The target is the crossover junction endodeoxyribonuclease RuvC from Acinetobacter baumannii.

Target sequence: MPLIIGIDPGSRLTGYGIIEKDGSKLRFVDAGTIRTETQEMPERLKRIFAGVERIVKFHGPTEAAVEQVFMAQNPDSALKLGQARGAAIAALVNLDLQVAEYTARQIKQSVVGYGAADKEQVQMMVMRLLNLTIKPQADAADALAAAICHAHASGSMSKLTVLNALGGMARGRSRSSSRRR

Starting minibinder: MSIYYSVFIDGISIERFFQADSKEEAIEDARAELEFFKEDASPEEKKELEKEYKEIVKEIEALQ

In silico complex, binder last:
Amino acid sequence: MPLIIGIDPGSRLTGYGIIEKDGSKLRFVDAGTIRTETQEMPERLKRIFAGVERIVKFHGPTEAAVEQVFMAQNPDSALKLGQARGAAIAALVNLDLQVAEYTARQIKQSVVGYGAADKEQVQMMVMRLLNLTIKPQADAADALAAAICHAHASGSMSKLTVLNALGGMARGRSRSSSRRR
Amino acid sequence: MSIYYSVFIDGISIERFFQADSKEEAIEDARAELEFFKEDASPEEKKELEKEYKEIVKEIEALQ
């Protein structure tokens, strides 16, 4: 059964979440945040890269989901986020993971059932879908939401059967909903 | 229960959200992670990993 790592990139905190897809069921494996406390961006990127590598090596996920970032109000913030995102993706690709990207709207639609959901609604649904007893940290929860979105999409006919340009048509799939339980 | 603990190695700080049925299970998971990384570690890195494990155990035991 594939392990999926979700990444919520950030220049100060990068969230991660790991789930196992077991047919139509999702199982929580791990989640947390990689903290960067250096004043200089190169050191932050090094820590993000190394942190993602450590997590991937320990748990052995084979698929990754990363939230796409389209807009920031501040150009400096957008650049720093893009750099952090690049470091995380580079670490994943360096370890041969397939990386899929999802918008915030796609993640919300998949996890809650509509794209206009707020962050708290997404985080609460993550708890329910993964049978968590308390709410994870916001960044970890957002990363888990990306992983859940990927798990739902990989079971969807729209990604793998009709539009499968990369993987072939031999893989078995089932229809999935954006929420289970 | 949810368990947060920090892992610090090579300048990396990871706060882990961990759900376990007991403190004993969480400690066993922390030991498994330690042993996984020790396998390829230098003698000095092993010492640092053992120090991190002891701190993690203290945090787990202090929960609730």
């Amino acid at each position: 059964m594939p392990l999926i790592i979700g990444i919520d990139p950030g220049s100060r905190l990068t969230g991660y979440g790991i789930i196992e897809k077991d047919g139509s069921k999702l199982r929580f494996v791990d989640a947390g945040t990689i903290r960067t406390e250096t004043q200089e961006m190169p050191e932050r990127l090094k820590r993000i890269f190394a942190g993602v590598e450590r997590i991937v090596k320990f748990h052995g996920p084979t698929e990754a989901a990363v939230e796409q970032v389209f807009m920031a109000q501040n150009p400096d913030s957008a650049l720093k986020l893009g750099q952090a995102r690049g470091a995380a993706i580079a670490a994943l690709v360096n370890l041969d993971l397939q990386v899929a990207e999802y918008t915030a709207r796609q993640i919300k639609q998949s996890v809650v059932g509509y794209g206009a959901a707020d962050k708290e609604q997404v985080q609460m649904m993550v708890m329910r879908l993964l049978n968590l007893t308390i709410k994870p940290q916001a960044d970890a929860a957002d990363a888990l939401a990306a992983a859940i979105c990927h798990a739902h999409a990989s079971g969807s006919m729209s990604k793998l059967t009709v539009l499968n340009a990369l993987g072939g048509m031999a893989r078995g799939r089932s229809r999935s909903s954006s929420r289970r339980r | 229960m949810s368990i947060y603990y920090s892992v610090f190695i090579d300048g990396i700080s990871i706060e882990r959200f961990f759900q376990a049925d007991s403190k004993e299970e969480a400690i066993e998971d922390a030991r498994a992670e330690l042993e996984f990384f020790k396998e390829d570690a230098s003698p000095e890195e092993k010492k640092e990993l053992e120090k991190e494990y002891k701190e993690i155990v203290k945090e787990i035991e202090a929960l609730q």

All structures and binding outcomes here are computed predictions, not experimental measurements.

Carrying F17V and E33F, the binder is predicted to bind better than the starting design. On its second strand, V17 keeps the backbone hydrogen bond to target A31 but gives up the ring's packing against target F28, A31, L132, I134 and P136. On its first helix, F33 trades a salt bridge with target R54 for contact with I55, while still meeting F58. Covering this hydrophobic patch may outweigh the losses, though neither change is tested alone. This mutant becomes the incumbent, the design on which further changes are made.

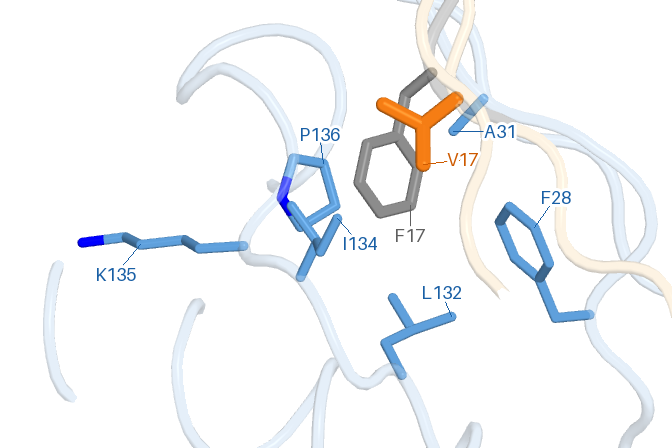
F17V beside target F28, A31, L132, I134 and P136, with the old side chain gray, the new one orange and target residues blue. The close-ups each come from a single predicted structure, whose polar contacts are dashed; the description keeps to bonds found in a majority of the models.

When introduced together, F8S, I12Y and R16H impair predicted binding. In the incumbent, F8 rests on target E37, I12 lies against target R47, A50 and G51, and R16 forms a salt bridge with target D30. The mutant cannot be placed reliably, so the fate of these contacts is unknown, and it is dropped.

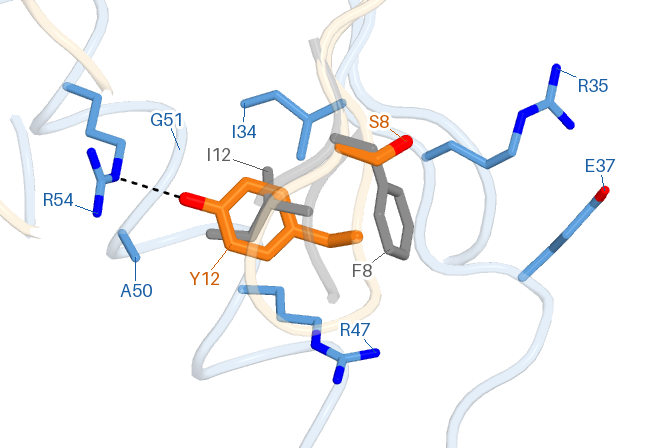
I12Y and F8S with target R35, E37, R47, A50 and G51.

The S2V and I14A substitutions reduce predicted affinity and are discarded. V2 cannot make serine's hydrogen bond to target T133, and A14 only grazes the surface where I14 meets target Y16 and I55. The binder shifts, and its S13 and E15 lose their backbone pairing with target R35 and T33. I14 plausibly anchors the strand, although S2V may share the blame.

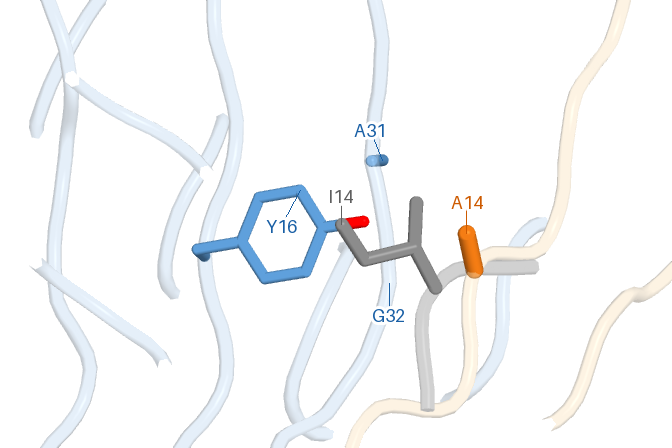
I14A near target Y16, A31 and G32, with the old binder laid onto the new pose.

When I12Y alone is introduced into the incumbent, modelled binding holds roughly steady. The tyrosine touches target A50 and R54 instead of R47, A50 and G51, apparently an even exchange. The incumbent stays.

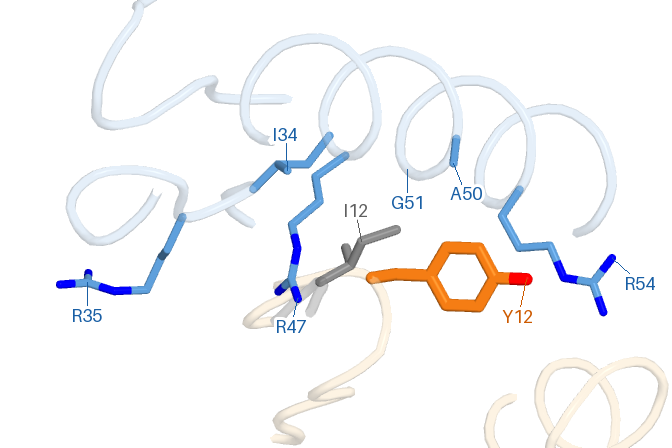
I12Y among target R47, A50, G51 and R54.

With I12Y, S13E and E15Q, the binder is expected to bind better than the incumbent. Y12 now lies against target I34, R47, A50 and G51. The salt bridge to target R35 passes from binder position 15 to E13, while Q15 hydrogen-bonds to target Q137, and both positions keep their backbone pairing. Since I12Y alone is neutral, the gain probably involves one or both polar changes. All three are carried forward.

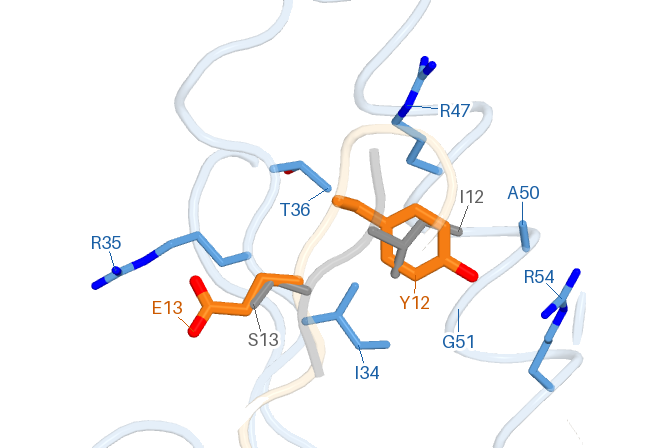
I12Y and S13E with target I34, R35, R47, A50 and G51.

Introduced into this binder, I9K and F36W have little effect on predicted binding. W36 keeps phenylalanine's contacts with target R54, K57 and F58 and adds a hydrogen bond to the R54 backbone. On the binder's first strand, K9 brings a positive charge near that same arginine, which I9 only brushes. The effects may cancel, and neither change is kept.

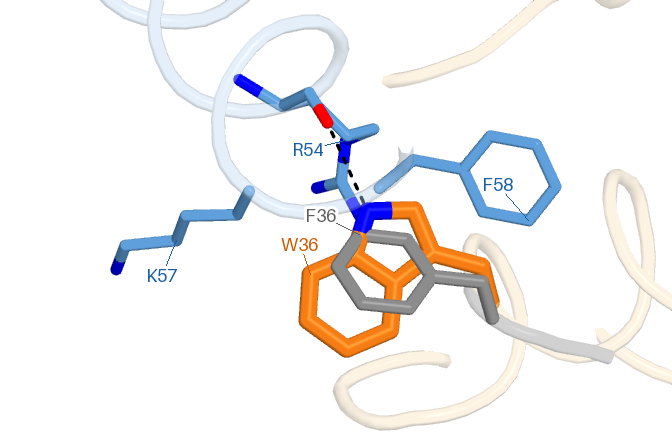
F36W against target R54, K57 and F58.

The G11Y, Y12L and F37W substitutions sharply reduce predicted affinity. In the incumbent, the backbone of loop residue G11 bonds to target Q39, Y12 covers the patch around target G51, and F37 leans on target R54. Replacing glycine could strain the loop and tryptophan could crowd the interface, but the mutant has no dependable pose to show either. It is set aside.

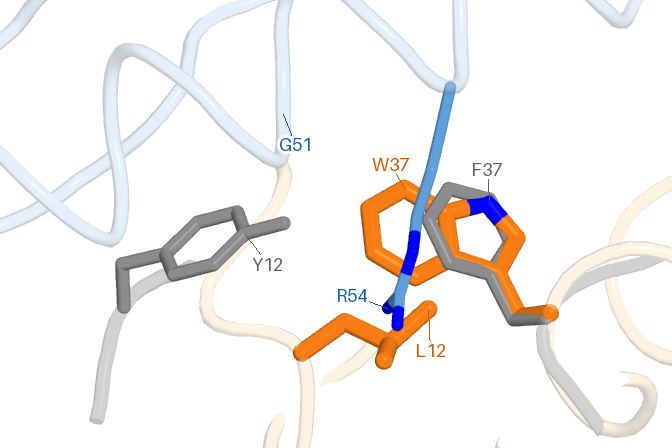
Y12L and F37W near target G51 and R54, with the old binder superimposed on the new pose.

When V17E is made in the incumbent, computed binding declines. Glutamate retains valine's backbone bond to target A31 and its packing against A31 and P136, so the likely cost is a charge in nonpolar surroundings. Binder S2 also loses its hold on target T133 and I134. Valine stays.

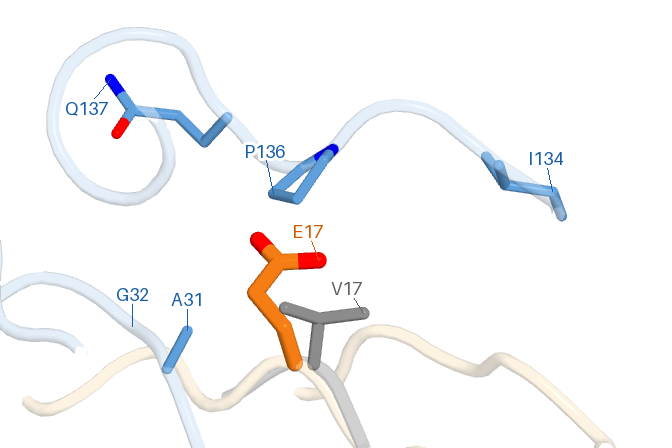
V17E with target A31, G32, I134, P136 and Q137.

Carrying F18Q, the binder is predicted to bind better than the incumbent and replaces it. On the second strand, F18 only skims target F28 and D30, and Q18 makes no consistent contact with the target. The contacts do not explain the gain, though a polar residue may simply suit this peripheral position.

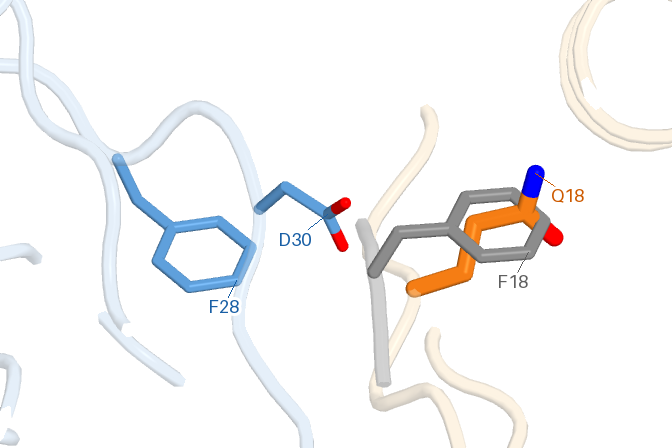
F18Q near target F28 and D30.

Added to this binder, Y4W, G11E and R16L severely impair modelled binding and are rejected. The incumbent's Y4, on the first strand, touches target I134 and bonds to the K135 backbone, its G11 bonds to target Q39, and its R16 pairs with target D30. Leucine cannot form that salt bridge, but the mutant's placement is too uncertain to single out a cause.

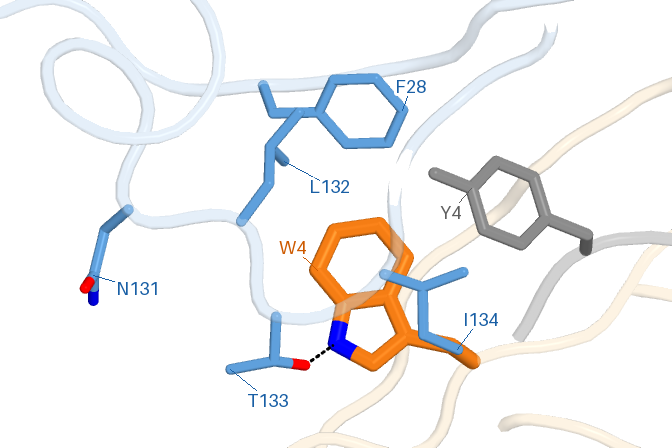
Y4W near target F28 and N131 through I134, with the old binder overlaid on the new pose.

The Q15E substitution, which restores the starting residue, reduces predicted affinity. Both residues make the same backbone bond to target T33, so direct contacts do not account for the drop. Elsewhere, binder S2 loses target T133 and I134, and binder Y4 moves its hydrogen bonding from target K135 to T133. Glutamine is retained, and the result suggests that it contributes to the earlier gain.

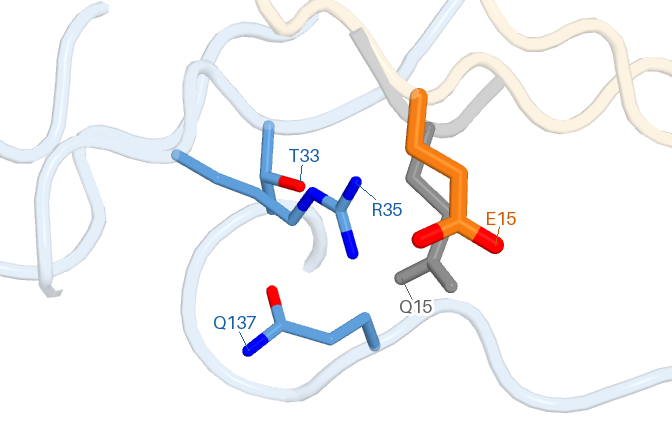
Q15E with target T33, R35 and Q137.

When L34F, Y53L and K58A are introduced into the incumbent, predicted binding improves. Position 34 is on the binder's first helix and the others are on its second, and none steadily touches the target before or after. Binder V17 gains packing against target A31, while binder D10 loses a salt bridge to target R47. An indirect effect through the binder's fold is possible, but the contacts leave the cause open. This mutant becomes the incumbent.

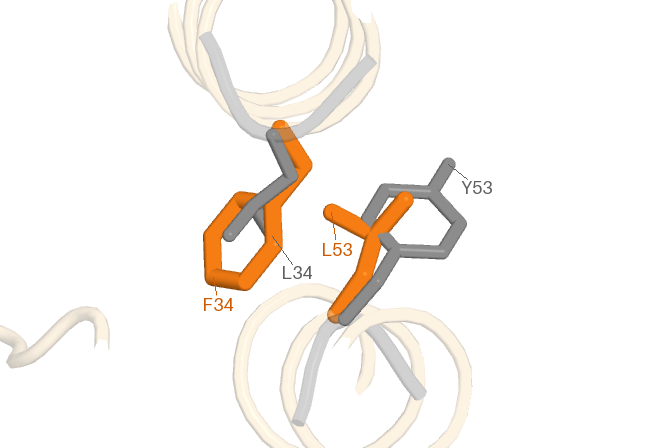
L34F and Y53L, with no target residue close enough to draw.

With Y4I, D29G and E61R, the binder is expected to bind much like the incumbent, which stays. I4 still touches target I134 but lacks tyrosine's packing on P136 and Q137 and its bonds to the K135 and Q137 backbone. Binder Q15 also loses target Q137, while new contacts from binder I9, D10 and Y12 to target R54 may compensate. The binder's helical positions 29 and 61 have no lasting target contact in either form.

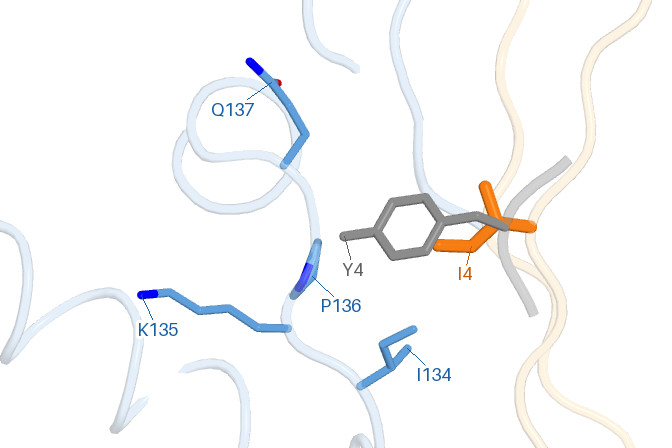
Y4I beside target I134, K135, P136 and Q137.

Made together, Q15E, F36V and F37M greatly impair predicted binding. E15 keeps its backbone bond to target T33 but loses glutamine's contacts with Q137. V36 reaches only target F58, where F36 also spans R54 and K57, and M37 still meets target R54 as F37 does. Binder I14 also comes away from target Y16 and I55. Q15E is unfavorable alone in an earlier incumbent, and removing the aromatic rings probably adds to the cost. None of these changes is kept.

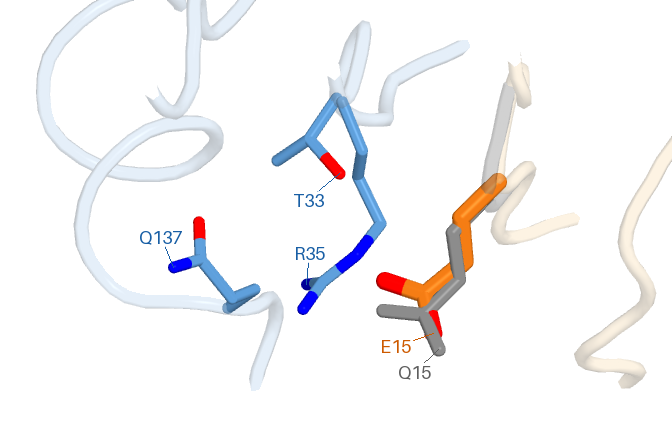
Q15E alongside target T33, R35 and Q137.

The best design overall carries I12Y, S13E, E15Q, V17 in place of F17, F18Q, E33F, L34F, Y53L and K58A. It is predicted to bind far better than the start, with moderate confidence in the modelled interface.

Final sequence: MSIYYSVFIDGYEIQRVQQADSKEEAIEDARAFFEFFKEDASPEEKKELEKELKEIVAEIEALQ

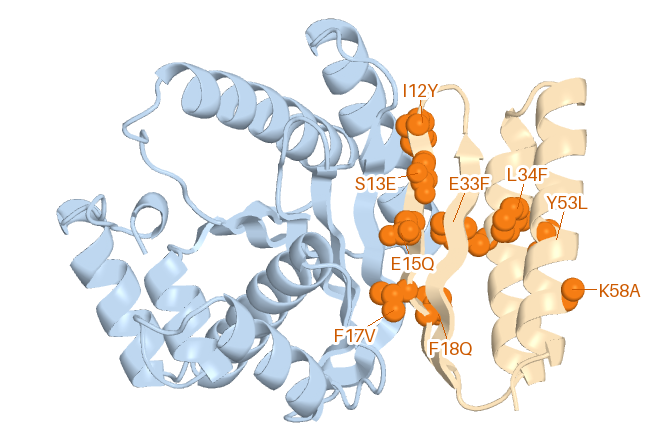
The whole final complex, with the target pale blue, the binder pale orange and side chains that differ from the start as orange spheres.

The predictions favor a binder whose second strand pairs, through the backbone at positions 13, 15 and 17, with target R35, T33 and A31. Along that strand, the best design offers an acidic E13 to target R35, a bulky hydrophobic I14 to target Y16 and I55, a neutral amide Q15 to target Q137, and a basic R16 to target D30. Single changes support glutamine over glutamate at 15, valine over glutamate at 17 and glutamine over phenylalanine at 18, while 12 accepts isoleucine or tyrosine.

On the binder's first helix, the predictions favor aromatic residues at 33, 36 and 37 to cover target R54, I55, K57 and F58. Binder S2, Y4 and Q19 supply hydrogen bonds and packing along the target loop from N131 to Q137. Shrinking binder I14 or F36, or replacing G11, R16 or F37, appears best avoided, although each of these warnings rests on mutants with several changes.